# Mutating a nanobody against a sulfur carrier protein

The target was the molybdopterin synthase sulfur carrier subunit from Planctomycetota, possibly a single domain of it.

Target sequence: MGRVADEGIMLQVKLFAQARQLAGSTQIELPWSDGQNVSRLKTELGQRCPALVPLIPSLLVAINNVYAANEAEIRCSDEVACFPPVSGG

Its binding site was a mostly helical surface mixing polar and nonpolar side chains. The binder was a nanobody of 118 residues, numbered here sequentially rather than by an antibody scheme.

Starting design: QVQLQESGGGLVQAGGSLRLSCAASGSSISAYTMGWYRQAPGKEREFVAAIRIDGSTEYADSVKGRFTISRDNAKNTVYLQMNSLKPEDTAVYYCAVPYIPGEPFAYWGQGTQVTVSS

A model of the two together, with the target as the first chain:
């Protein structure tokens, strides 16, 4: 919790496949604030987990089990999951 | 806007050492986590090492104990000391700011080639 001016809400982000392997964890917590979206989530993920950075430009994000575009809004109650792209199966 | 320029690469025999430098301009690196990444021919770019604002460091398992990342905020420069080099360390090494708050992408340098002969 580094943001005192915000309410200090943390978003649970599940990580799968190569993303989980690179991060060394099945999930992480990222800060959430009003106006959060997939693009900002990816930025915060790269800062939190430098090992994920090469994967981030191609990382797929699902909100409540539906793939979402970078501009998609993330609410504090949403379930968020990150996957590497499926290449070759 | 951050601009990064790596230097210090070259050809070295296995067991040898190299020190890479990453000079930054356009913004002070003291405000950011800085990282080193590498890409071997035909492989994906992979994480090597990072140093956070508070000076804490993180290393890929393959380089722990052999590589040391450091920074000199006054010179706006990040270093990677590479010891006990192996042929598997052969790659283009990239310095990066792995995402600046409020920006949607990482900043990368141009890369410097490191070749470790057996």
């Amino acid at each position: 919790m580094g943001r005192v001016a915000d309410e200090g809400i943390m978003l649970q982000v599940k990580l799968f496949a190569q993303a989980r392997q690179l991060a060394g964890s099945t999930q992480i917590e990222l800060p959430w604030s009003d106006g959060q979206n997939v693009s900002r989530l990816k930025t915060e993920l790269g800062q939190r987990c430098p090992a994920l950075v090469p994967l981030i430009p191609s990382l797929l994000v699902a909100i409540n089990n539906v793939y979402a575009a970078n501009e998609a809004e993330i609410r504090c109650s949403d379930e968020v999951a990150c996957f590497p792209p499926v290449s070759g199966g | 806007q951050v601009q990064l320029q790596e230097s210090g690469g070259g050809l070295v025999q296995a067991g040898g050492s190299l020190r890479l430098s990453c000079a930054a301009s356009g913004s002070s690196i003291s405000a950011y986590t800085m990282g080193w990444y590498r890409q071997a021919p035909g492989k994906e770019r992979e994480f090597v090492a990072a140093i956070r604002i508070d000076g804490s460091t993180e290393y890929a398992d393959s380089v722990k104990g052999r590589f040391t990342i450091s920074r000199d905020n006054a010179k706006n420069t990040v270093y990677l000391q590479m010891n006990s080099l192996k042929p598997e360390d052969t790659a283009v090494y990239y310095c990066a700011v792995p995402y600046i708050p409020g920006e949607p992408f990482a900043y990368w340098g141009q890369g410097t080639q490191v070749t470790v002969s057996s």

All structures and effects on binding were computed, not measured in a laboratory. Every mutation was made in the binder, and each design was built on and compared with the current lead, initially the starting design.

## 1. A50P

A50P, in CDR2, was predicted to diminish binding greatly. The binder's alanine had rested against the target's P50, and with proline the complex could not be modelled with confidence. Proline restricts the backbone and lacks an amide hydrogen, so it may have distorted this part of the nanobody.

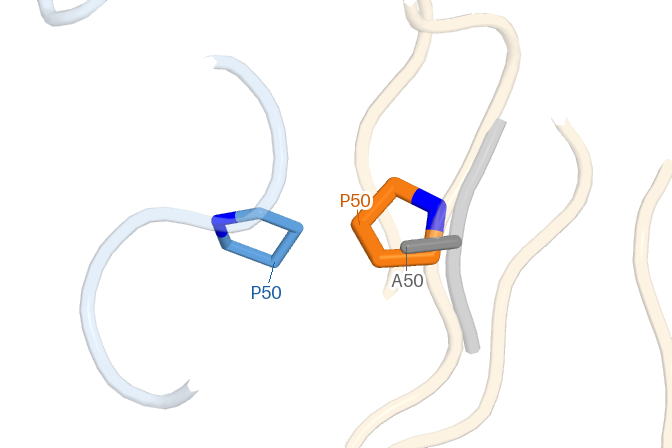
A50P beside target P50, with the old side chain in gray, the new one in orange and the target in blue. Dashes in these pictures mark polar contacts in a single prediction; some don't hold up in repeat predictions, and the text doesn't count them.

## 2. P101I

P101I, in CDR3, raised predicted affinity and became the current lead. Proline had packed against target Q47, whereas isoleucine only grazed target S39. These contacts did not explain the gain, although removing a rigid proline may have let the loop settle differently.

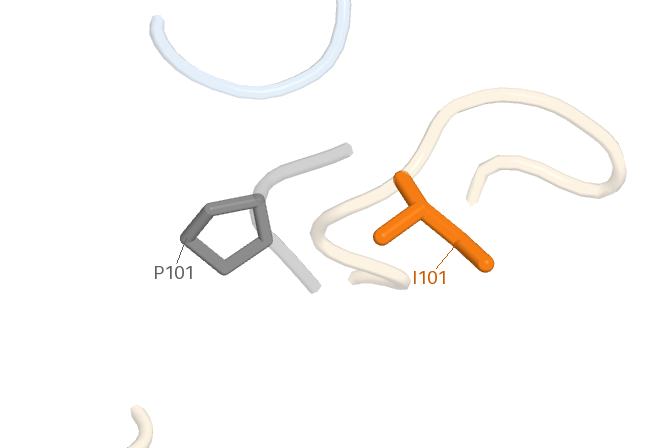
P101I, with the old binder laid onto the new pose and no target residue near enough to draw.

## 3. I100T

I100T, in CDR3, underperformed in silico and was set aside. Isoleucine and the smaller, more polar threonine both just brushed target T43 and Q47, so the contacts offered no reason for the decline.

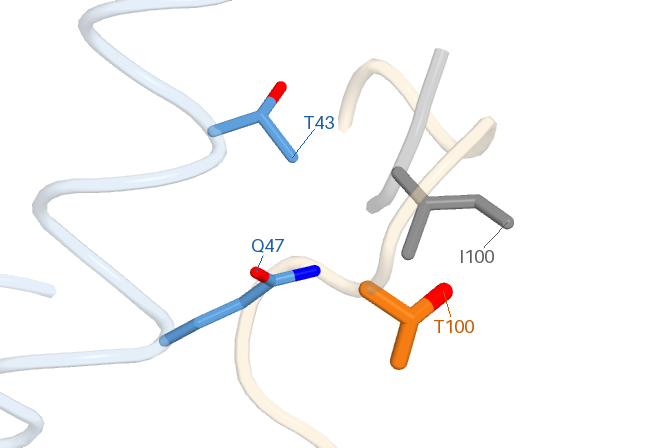
I100T with target T43 and Q47.

## 4. P98I

P98I, also in CDR3, was predicted to be strongly deleterious. Proline had lain against target Q47 and V53, and the isoleucine variant had no reliable pose. In this sequence, the loop may have depended on proline to hold its shape.

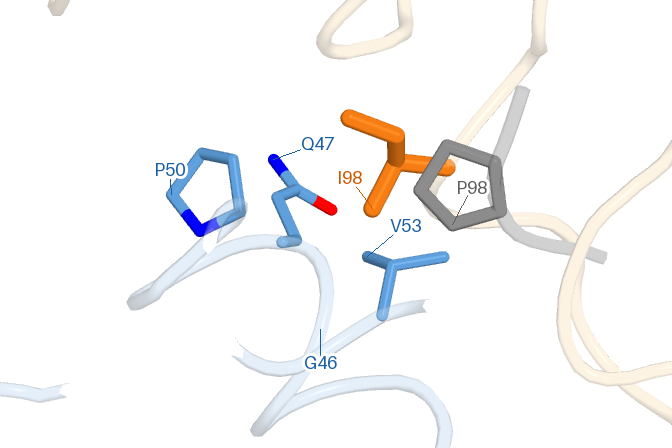
P98I with target G46, Q47, P50 and V53.

## 5. P98I and I100T

Together, P98I and I100T were predicted to boost binding, and both entered the current lead. I98 packed against target G46, P50 and V53, a nonpolar patch suited to isoleucine, and its backbone hydrogen-bonded to Q47. T100 remained marginal. New hydrogen bonds also joined binder T33 to target Q47, binder R52 to the Q47 backbone, and the binder's G102 backbone to target T43.

Each mutation had been unfavorable alone, so the gain belonged to the pair. Perhaps only the combination allowed this arrangement of the loop.

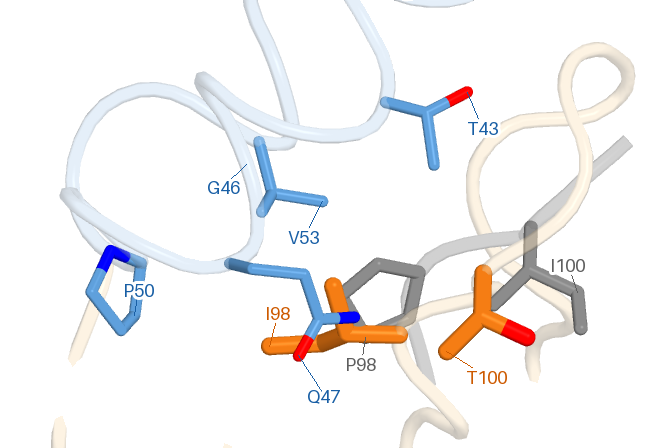
P98I and I100T with target T43, G46, Q47, P50 and V53.

## 6. I98W

With I98W, predicted affinity fell sharply. Tryptophan spread over target T43, G46, Q47, V53 and I56 and hydrogen-bonded to the T43 backbone, but gave up isoleucine's packing on P50. The backbone hydrogen bonds from binder positions 98 and 99 to Q47, and from G102 to T43, all disappeared. The bulky ring probably displaced the loop, costing more than its wider reach returned.

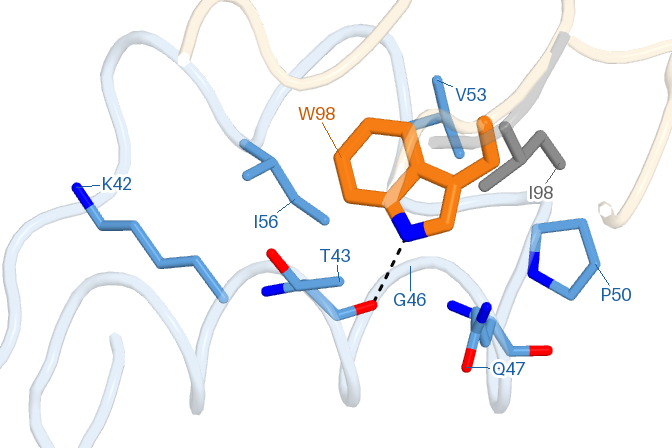
I98W with target K42, T43, G46, Q47, P50, V53 and I56.

## 7. Y99S

Y99S, in CDR3, outperformed the current lead in silico and replaced it. In the starting design, tyrosine had packed against target T43, G46, V53 and I56, but by now only its backbone hydrogen bond to Q47 remained. Serine kept that bond. The contacts left the gain unexplained, though a small side chain may have fitted the altered loop more easily.

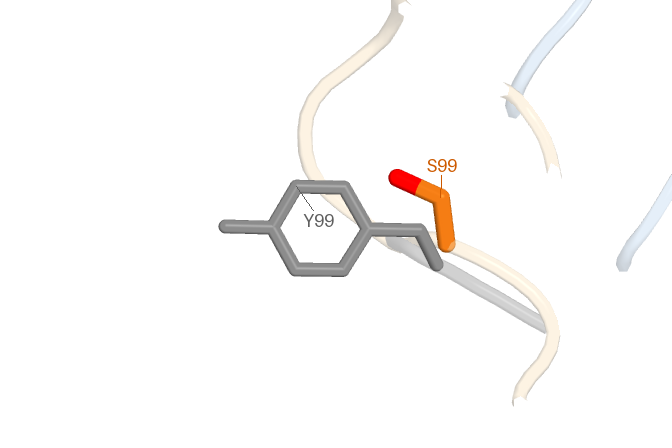
Y99S, with no target residue near enough to draw.

## 8. G102V

G102V, in CDR3, was inferior by the score. Valine packed against target S39 and R40, and binder F105 gained contact with target P57, but glycine's backbone hydrogen bond to T43 was lost. Glycine can adopt backbone angles that branched valine resists, and the bond may have required them.

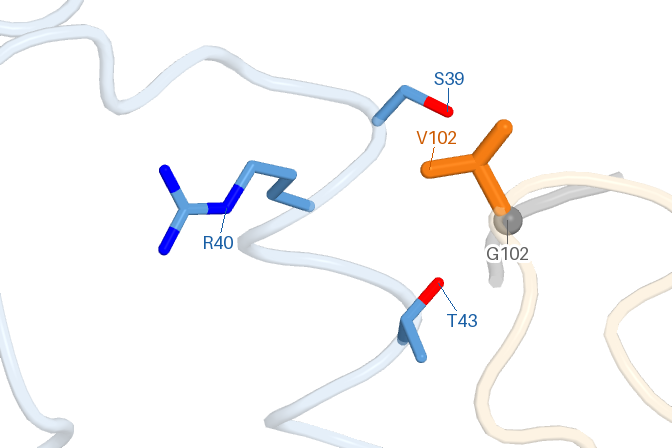
G102V with target S39, R40 and T43.

## 9. G102P

G102P was predicted to diminish binding severely. Proline leaned on target R40 but also lost the bond to T43, and binder E103 no longer hydrogen-bonded to target N70. As with valine, a more constrained backbone seemed to suit this position poorly, and here the disruption extended to a neighbor.

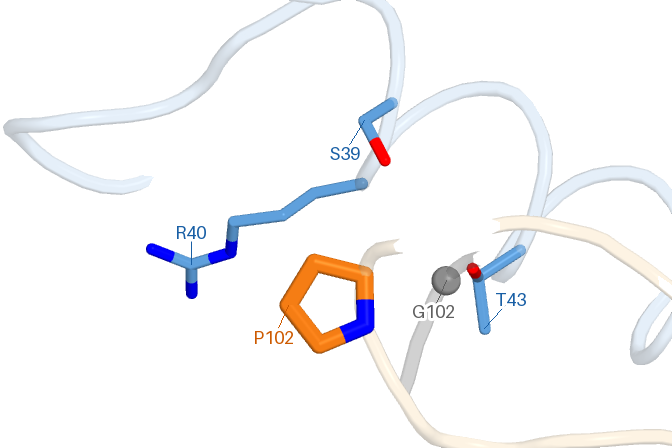
G102P with target S39, R40 and T43.

## 10. S99K

Predicted affinity fell with S99K. Lysine preserved the backbone hydrogen bond to target Q47, and binder F105 picked up target P57, so no lost contact accounted for the result. Like tyrosine, lysine may simply have been more side chain than this position could use.

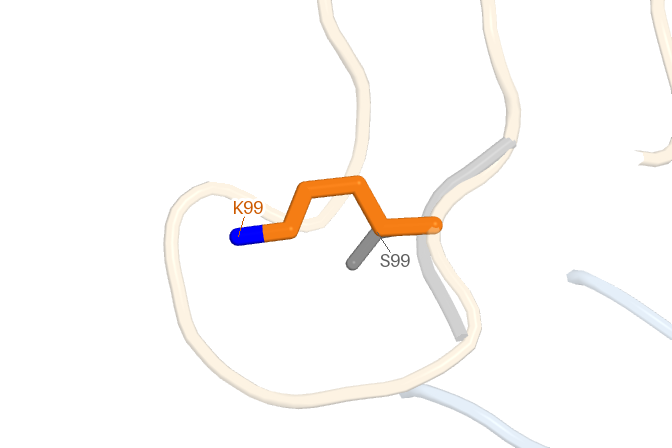
S99K, with no target residue near enough to draw.

## 11. E58D and S99Y

E58D in CDR2, combined with S99Y, underperformed by a wide margin in silico. Glutamate had skimmed target R48 and P50, while the shorter aspartate reached only P50. Tyrosine retained the backbone bond to Q47. Restoring it undid an earlier gain, and moving the acid away from positively charged R48 may have added to the cost, but E58D was never tested alone.

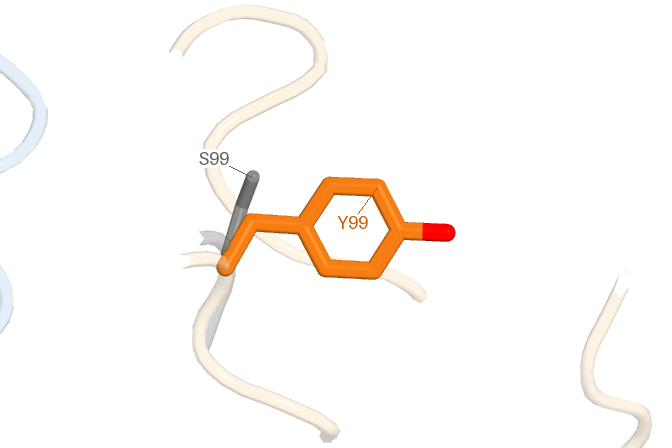
S99Y, with no target residue near enough to draw.

## 12. F105L

F105L, in CDR3, was predicted to be highly deleterious. Phenylalanine had packed against target S39, K42 and I56. Leucine kept the latter two and exchanged S39 for P57, while binder I98 lost contact with target G46. Greasiness alone appeared insufficient, and a flat ring may have supported both this patch and the loop.

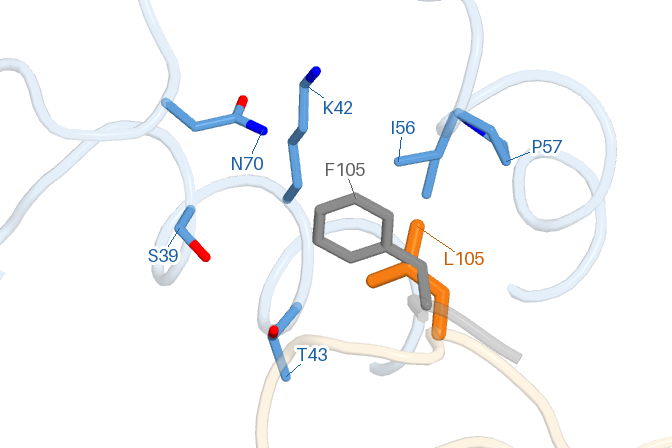
F105L with target S39, K42, T43, I56, P57 and N70.

## 13. A50Q

A50Q was far inferior by the score. Where alanine had fitted against target P50, glutamine left no dependable model of the complex. A long polar side chain probably lacked room beside the target's proline ring.

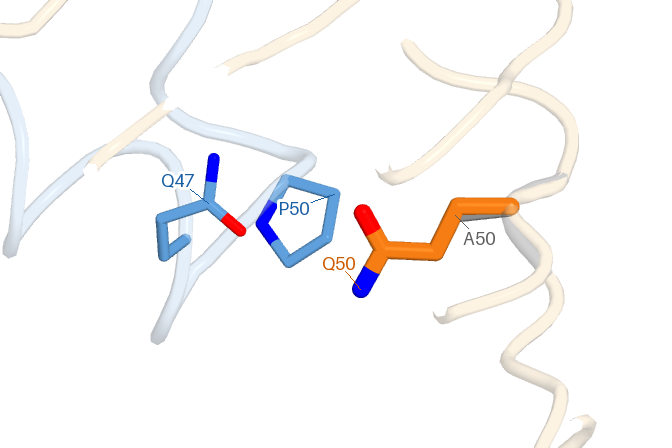
A50Q with target Q47 and P50, the variant laid onto the earlier design's pose.

## 14. F105Y

F105Y was predicted to be neutral, so the current lead kept phenylalanine. Tyrosine packed against target K42, I56 and P57 and hydrogen-bonded to N70, with no clear net benefit. It traded S39 for P57 just as leucine had, which suggested that the aromatic ring mattered more than the S39 contact.

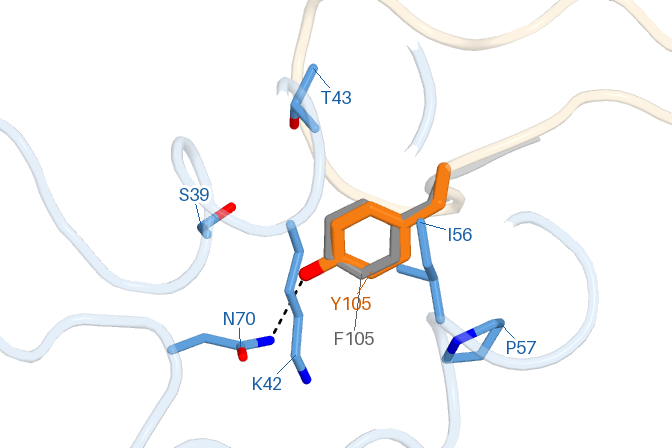
F105Y with target S39, K42, T43, I56, P57 and N70.

## 15. R52G

R52G, in CDR2, sent predicted affinity steeply down. Arginine had hydrogen-bonded to the backbone of target Q47 and R48, and with glycine the binder could not be placed reliably. Arginine's long reach and multiple donors suit exposed backbone carbonyls, so it probably served as an anchor.

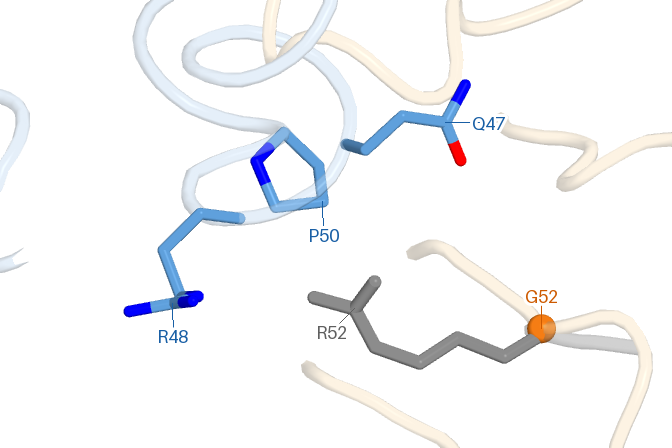
R52G with target Q47, R48 and P50, the variant laid onto the earlier design's pose.

## 16. A50D and A106L

A50D together with A106L, in CDR3, was predicted to diminish binding greatly. The binder's A50 had packed on target P50 and its A106 had lightly touched V53, but the double mutant yielded no trustworthy pose. A charge beside the proline ring was a plausible cause, given the other results at position 50, although the leucine could also have contributed.

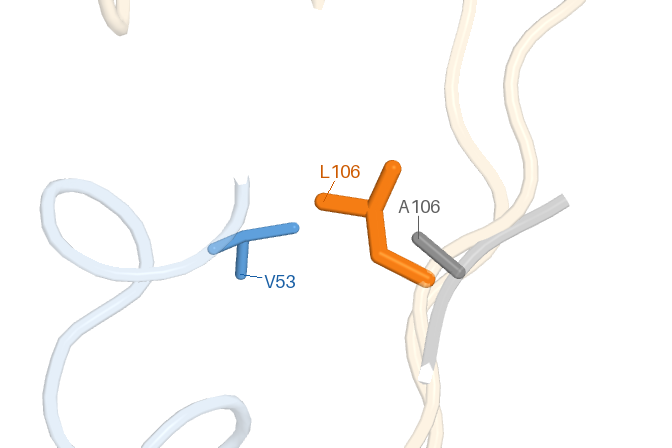
A106L with target V53, the variant laid onto the earlier design's pose.

## The final design

The best overall was design 7, carrying P98I, Y99S, I100T and P101I, all in CDR3. It was far superior to the start by the score, and its interface was predicted with confidence.

Final design: QVQLQESGGGLVQAGGSLRLSCAASGSSISAYTMGWYRQAPGKEREFVAAIRIDGSTEYADSVKGRFTISRDNAKNTVYLQMNSLKPEDTAVYYCAVISTIGEPFAYWGQGTQVTVSS

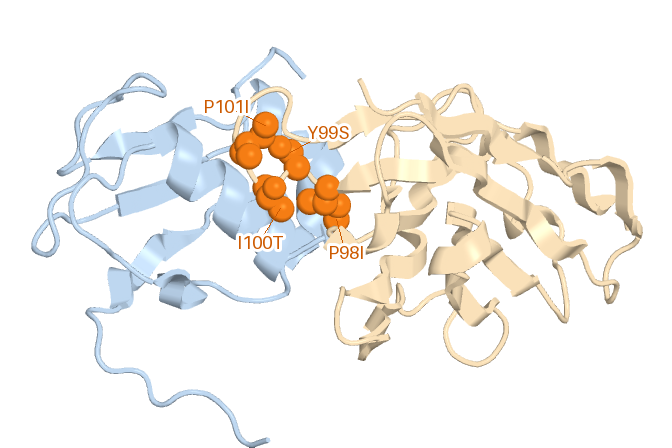
The whole final complex, with the target in pale blue, the binder in pale orange and side chains that differ from the start as orange spheres.

## What the target wants from a binder

The predictions favored close nonpolar packing over target P50, A51, V53 and P54. The binder supplied it through a small alanine at 50, isoleucine at 98, and framework residues Y37, F47 and W108, the last three never varied. Isoleucine at 98 was favorable only alongside threonine at 100, in a loop already carrying I101. Against target K42 and I56, the models preferred an aromatic ring at binder position 105, either phenylalanine or tyrosine.

Target Q47 was the center of the modelled hydrogen bonds, engaging binder T33, R52 and the backbones of I98 and S99. The predictions favored keeping arginine at 52, a small serine at 99, and glycine at 102 for its backbone bond to target T43. Binder E44 and E103 added bonds to target Q18 and N70, though neither was tested by mutation.

The predictions argued against replacing the binder's A50 with proline or a larger polar residue, adding bulk at 98 or 99, stiffening 102, and stripping away the arginine at 52 or the ring at 105. Extra packing did not compensate in the models when the loop's backbone hydrogen bonds were lost.